# Designing a minibinder for an actinomycete SCP2 domain-containing protein

Target, an SCP2 domain-containing protein from Actinomycetes: MTPAVLRDLVNADEALVRRGRLVRGTVRIDVGGERWYLTIEQGRIAEAGTEVPGGAQTRLSLSAGQEEWDAFWEAEPRPGHHDLMALLRRRVLTVEGDTHLFMSHLRYIKDVLEKPRSVATRRIPS

Starting binder: RKYSIKEVVESILNFIIYEAPDMSPKDKKEFKKELKKIIEKNGSSPDNSKLRKDIKKIMKKYLPNMSDDDIKAIIDLVVKDIKQ

Backbone model:
Amino acid sequence: MTPAVLRDLVNADEALVRRGRLVRGTVRIDVGGERWYLTIEQGRIAEAGTEVPGGAQTRLSLSAGQEEWDAFWEAEPRPGHHDLMALLRRRVLTVEGDTHLFMSHLRYIKDVLEKPRSVATRRIPS
Amino acid sequence: RKYSIKEVVESILNFIIYEAPDMSPKDKKEFKKELKKIIEKNGSSPDNSKLRKDIKKIMKKYLPNMSDDDIKAIIDLVVKDIKQ
Repeated sequence: MTPAVLRDLVNADEALVRRGRLVRGTVRIDVGGERWYLTIEQGRIAEAGTEVPGGAQTRLSLSAGQEEWDAFWEAEPRPGHHDLMALLRRRVLTVEGDTHLFMSHLRYIKDVLEKPRSVATRRIPS
Repeated sequence: RKYSIKEVVESILNFIIYEAPDMSPKDKKEFKKELKKIIEKNGSSPDNSKLRKDIKKIMKKYLPNMSDDDIKAIIDLVVKDIKQ
């Protein structure tokens, strides 16, 4: 999964874009040691990458370890790994910056971050 | 960054509207009135324990299917950076 793939998945879902029509600014996602910057304009991800965008400050960051995102992005995640609120309760997700942006648009942010599930490959136990 | 009580209550308002989008216009009016009372009640010299209790009561009333653990996680997020 890459920021560019996430951008394309989100922007292809017009209902999701419309749901976020009041969201603008840059959101940083910390995926283990890698930082993803999503610049959002009226719900559409205008830029997505691993480098700090030149024109906008990061309004919000969501941070978790790679293993937590891997479990969250499974096609059918297990209980405790399936919902951003479960990750928050377990203290494995950290939300920093504009927490009011996060709370005000939680449905949009959840749906954006769940998009990788739509292309997830089922794990086969070895 | 620190947040006023008004900002915290507005975040809870938006969260409840998000979680209960089918709430009637009458119920929306009533819970907004209740949130305004929380601002008035806690605005002069709040302690976080009283504010947390007031927010929890509102969330349990309007989001009855939300677990106590989820309610606590939301309250922790919005109250931790409140101005006092």

All structures and outcomes here are computed predictions, not measurements.

## Round 1

Is Y3R+V78E worth making?

Probably not; binding is predicted to fall. The binder's Tyr3 hydrogen-bonds to the backbone of target Gly97 and rests against His100, while its Val78 meets target Met103. The variant has no reliable pose, so neither new charge can be singled out.

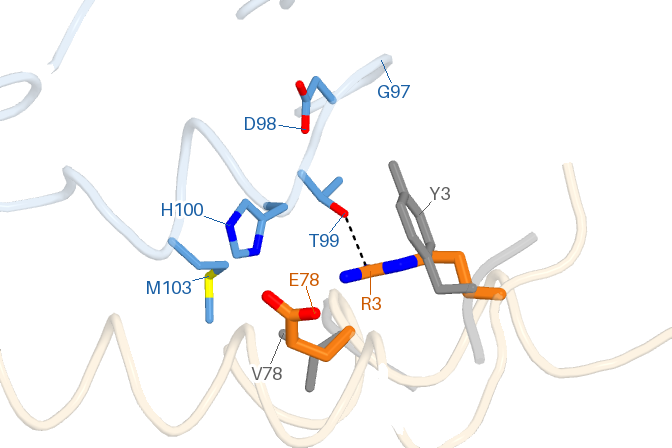
Y3R+V78E near target Gly97, His100 and Met103, with old side chains gray, new ones orange and target residues blue. These views use one predicted model apiece and draw its polar contacts as dashes; the discussion ignores those that don't recur across predictions.

## Round 2

Would D70K+L77A bind better or worse than the starting design?

Worse, by prediction, with no dependable pose. The swaps reverse the charge that pairs with target Arg89 and shorten the leucine lying against target Val95, Thr99 and Phe102. Either could be costly.

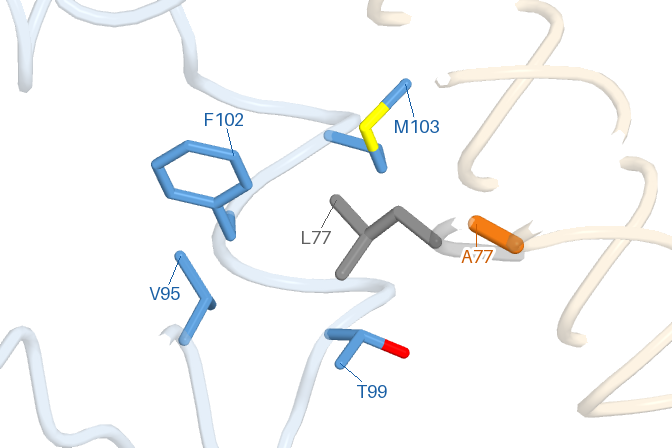
L77A overlaid on the earlier pose, beside target Val95, Thr99 and Phe102.

## Round 3

Does F15D+Y18F diminish binding?

Yes, predicted binding is diminished, and the variant cannot be placed with confidence. Binder Phe15 touches target Met103, and binder Tyr18 meets target Leu106 and Arg107. A charge beside methionine seems unfavorable, though losing the tyrosine hydroxyl may also matter.

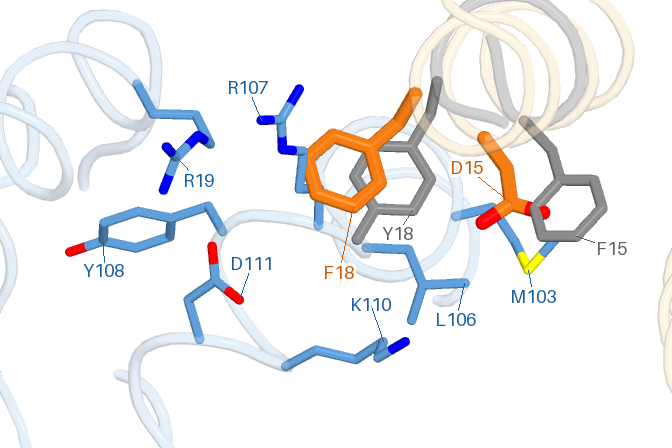
F15D+Y18F overlaid on the earlier pose, near target Met103, Leu106 and Arg107.

## Round 4

Does K37A+A73I make the binder stick better?

Yes, predicted binding improves greatly, making this the best design so far. Binder Ala73, on helix 4, has no steady contact, but isoleucine reaches target Leu88, Arg89 and Arg91, plausibly covering the leucine and the arginines' hydrocarbon stems. Elsewhere, binder Lys80 gains a salt bridge to target Glu96. Binder position 37 makes no steady contact either way, so A73I is the likelier cause, though it is not tested alone.

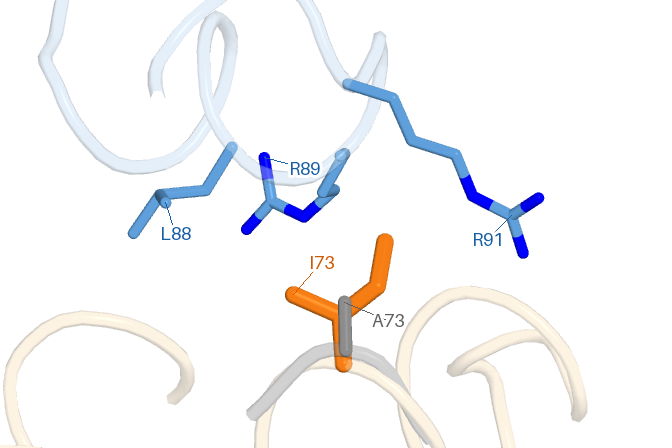
A73I beside target Leu88, Arg89 and Arg91, with the old binder overlaid on the new pose.

## Round 5

Is adding E7R+Y18R worthwhile?

Probably not; binding is predicted to fall sharply. Binder Arg7 gains a salt bridge to target Asp98, but binder Tyr3 loses its hydrogen bonds to Asp98 and Arg59. Binder position 18 trades target Leu106 and Lys110 for Arg107. The new charge pair apparently cannot offset the lost tyrosine contacts.

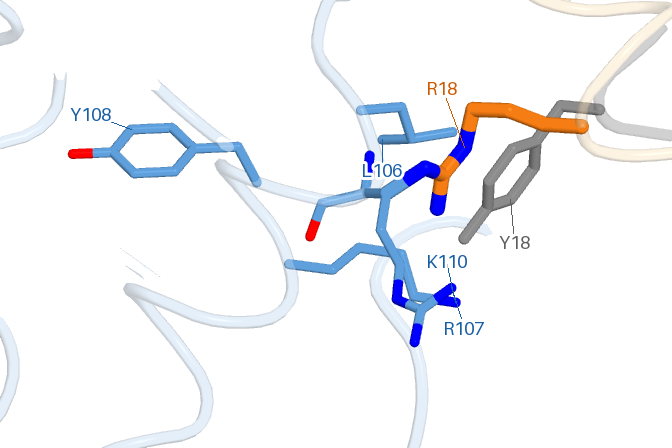
Y18R near target Leu106, Arg107 and Lys110, with the old binder overlaid on the new pose.

## Round 6

Would I12Y+V78E bind better or worse than the best design so far?

Far worse, by prediction, and no reliable pose emerges. Binder Ile12 and Val78 both graze target Met103, where extra bulk or charge may fit poorly.

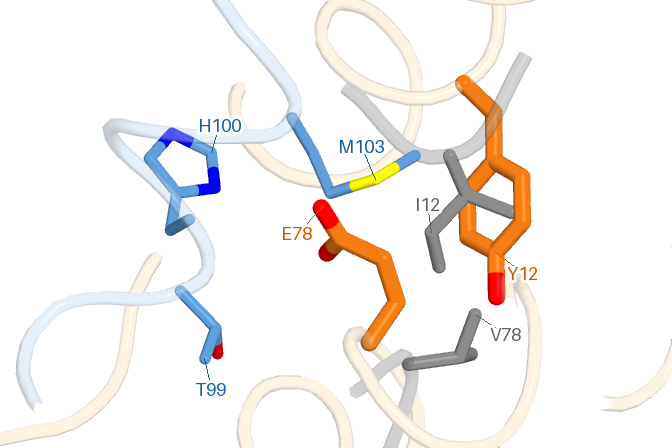
I12Y+V78E near target Thr99, His100 and Met103.

## Round 7

Is binding diminished by S11A+I73E?

Yes, modelled binding drops steeply. Binder Glu73 forms a salt bridge with target Arg91 but gives up isoleucine's packing against Leu88, Arg89 and Arg91. Binder Ala11 only brushes target His100 and Ser104, where serine sits snugly. The lost hydrophobic packing is a plausible cause, though the swaps come together.

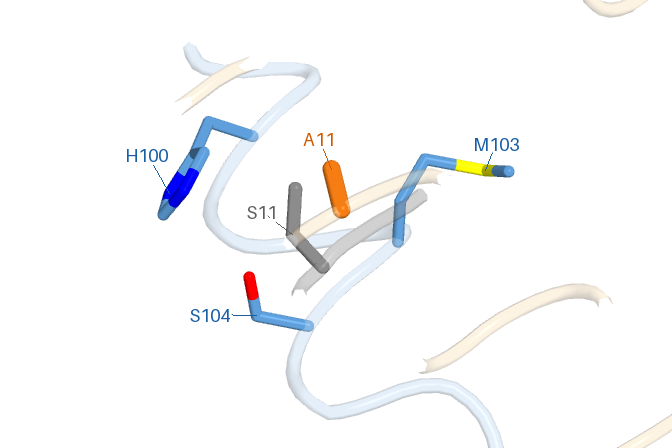
S11A beside target His100, Met103 and Ser104.

## Round 8

Does Y3R+V8T tighten the binder's hold?

No, predicted binding is much worse. Binder Tyr3 hydrogen-bonds to both Arg59 and Asp98 of the target. Arginine pairs with Asp98 but brings a positive charge close to Arg59, which may repel it. Binder Thr8 also loses valine's light touch on target His100.

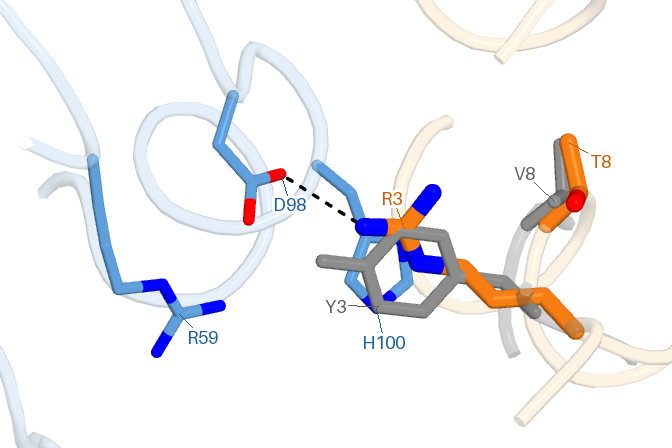
Y3R+V8T near target Arg59, Asp98 and His100.

## Round 9

Is F15L+V78N worth a try?

Probably not; a large loss of binding is predicted. Binder Phe15 nestles against target Met85, Phe102, Met103 and Leu106, while binder Val78 skims Met103. One swap shrinks a nonpolar side chain and the other adds polarity, but this round yields no trustworthy pose and cannot separate them.

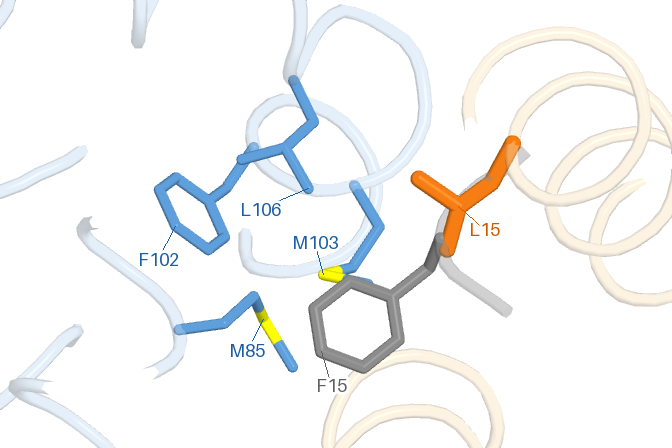
F15L among target Met85, Phe102, Met103 and Leu106.

## Round 10

Would L77H bind better or worse than the best design so far?

Far worse, by prediction, with no convincing pose. Binder Leu77 lies against target Val95 and Thr99, and a polar histidine ring probably suits this largely nonpolar patch poorly.

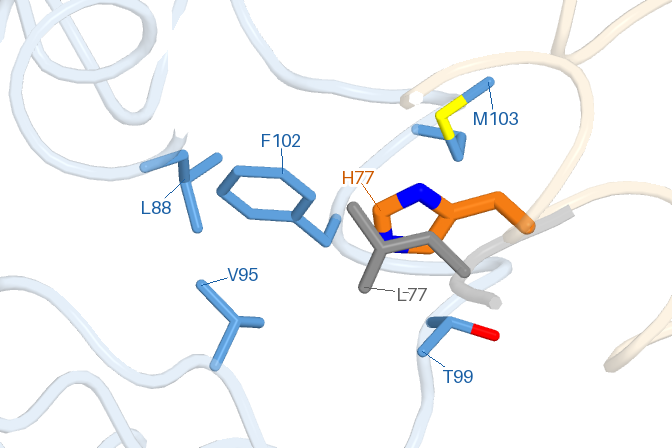
L77H near target Val95, Thr99 and Phe102.

## Round 11

Does V8I+S11A diminish binding?

No, predicted binding is enhanced, and both swaps carry forward. Binder position 8 still grazes target His100, and position 11 still meets target His100 and Ser104, so their own contacts do not explain the gain. Binder Asn14 gains a hydrogen bond to the backbone of target Ser104, and binder Val78 settles against target Met103, suggesting a subtle repositioning.

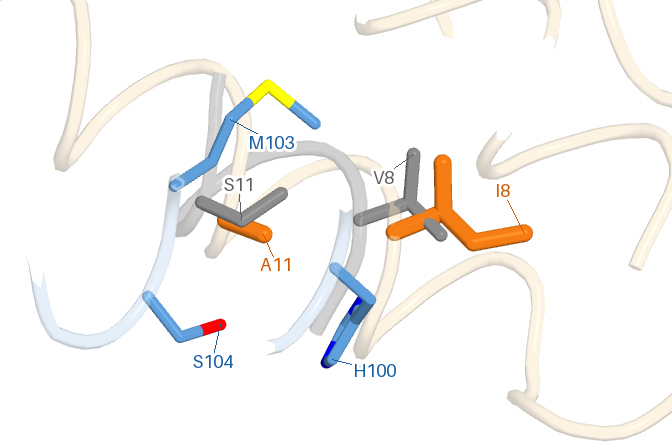
V8I+S11A beside target His100, Met103 and Ser104.

## Round 12

Does K2H+I73D help the binder stick?

No, computed binding is much worse, and the pose is uncertain. Binder Lys2 forms a salt bridge with target Asp98, and binder Ile73 covers target Met85, Leu88 and Arg89. As in round 7, an acid seems a poor substitute for isoleucine, though K2H may contribute.

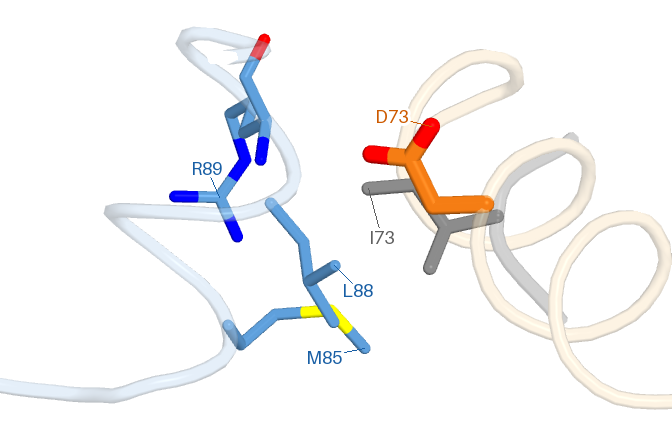
I73D overlaid on the earlier pose, near target Met85, Leu88 and Arg89.

## Round 13

Is S45D worth making?

Not for binding; essentially no change is expected, and the swap is dropped. This binder loop position has no steady target contact with either side chain.

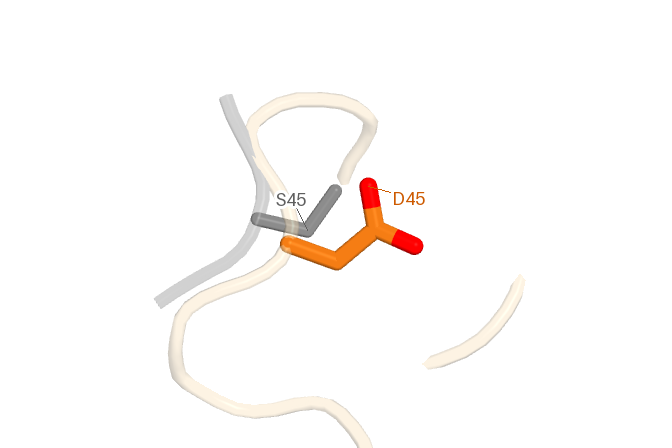
S45D, with no target residue close enough to draw.

## Round 14

Would F15L alone bind better or worse than the best design so far?

Better, by prediction, and it is kept. Leucine retains target Met85 and Met103 while giving up Phe102 and Leu106. Binder Tyr18 now hydrogen-bonds to target Asp83 and lies against Met85, perhaps because its smaller neighbor leaves room. This points to V78N as the likely problem in round 9, although the background differs.

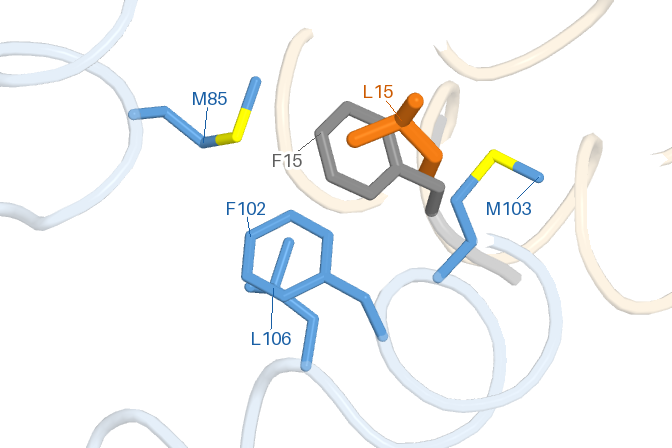
F15L beside target Met85, Phe102, Met103 and Leu106.

## Round 15

Is binding diminished by N42D?

No, predicted binding is about the same, and the swap is not kept. Neither side chain at this site on binder helix 2 steadily touches the target.

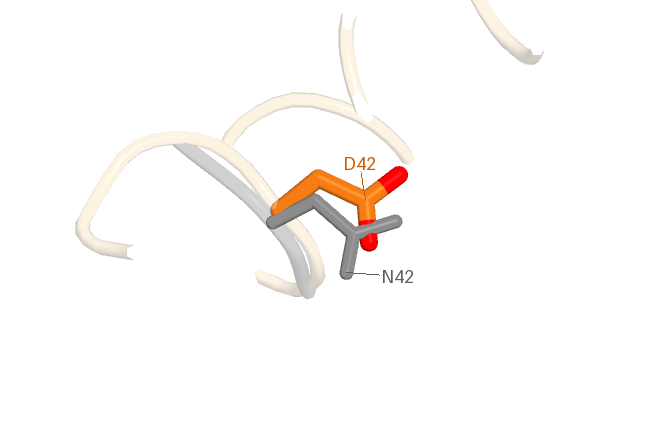
N42D, with no target residue near enough to show.

## Round 16

Does I12T+Q84L make the binder stick better?

No, modelled binding stays roughly where it was, so neither swap is kept. Binder Thr12 touches target Met103 more lightly than isoleucine, and binder Leu84 replaces a hydrogen bond to target Asp98 with packing. A restored salt bridge between binder Asp70 and target Arg89 may compensate.

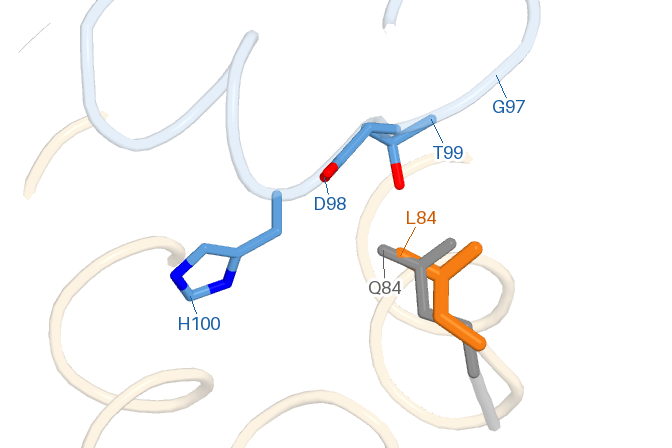
Q84L near target Gly97, Asp98, Thr99 and His100.

## Round 17

Is K72D+V78T worth adding?

Probably not; binding is predicted to fall. Binder Asp72 loses lysine's faint contact with target Arg91, while binder Thr78 grazes target Met103 as valine does. Binder Tyr18 also loses target Asp83 and Met85. That loss, or the added polarity beside Met103, could explain the decline.

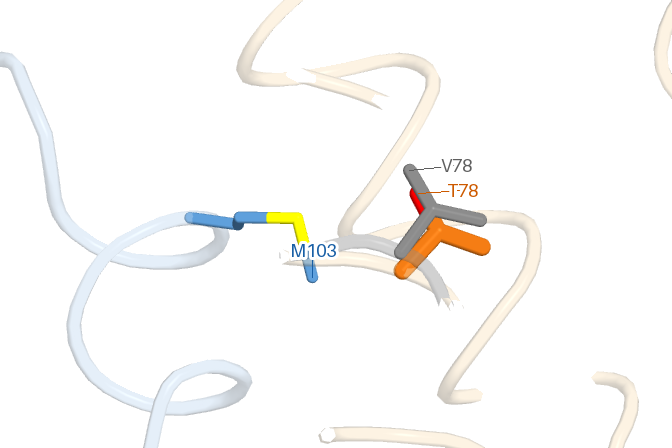
V78T beside target Met103.

## The final design

The best overall comes from round 14. It carries V8I+S11A+F15L+K37A+A73I and is predicted to bind far better than the start.

Final binder: RKYSIKEIVEAILNLIIYEAPDMSPKDKKEFKKELKAIIEKNGSSPDNSKLRKDIKKIMKKYLPNMSDDDIKIIIDLVVKDIKQ

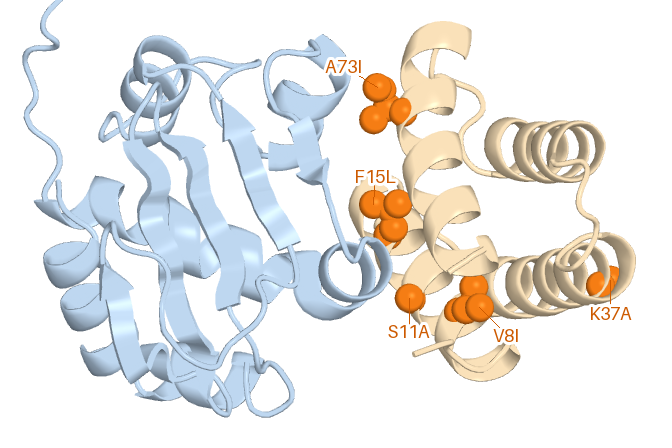
The final complex, with the target pale blue, the binder pale orange and side chains that differ from the start as orange spheres.

## What does this target want from a binder?

The predictions favor nonpolar side chains on binder helices 1 and 4: Ile73 against target Leu88 and Arg91, Leu77 against target Val95, Thr99 and Phe102, and leucine over phenylalanine at position 15, against target Met85 and Met103. They also favor keeping binder Val78 and pairing Ile8 with Ala11.

Around that core, they favor tyrosines that both pack and hydrogen-bond: binder Tyr3 with target Arg59 and Asp98, and binder Tyr18 with target Asp83. Binder Asn14, Lys80 and Asp81 add hydrogen bonds but are never varied.

The predictions disfavor histidine at binder position 77. Acids at 15 or 73, alanine at 77, polar residues at 78 and arginine at 3 or 18 also look best avoided, though each appears only alongside another swap. Acids at 42 or 45, outside the interface, change little, and a new salt bridge does not appear to repay lost packing or hydrogen bonds.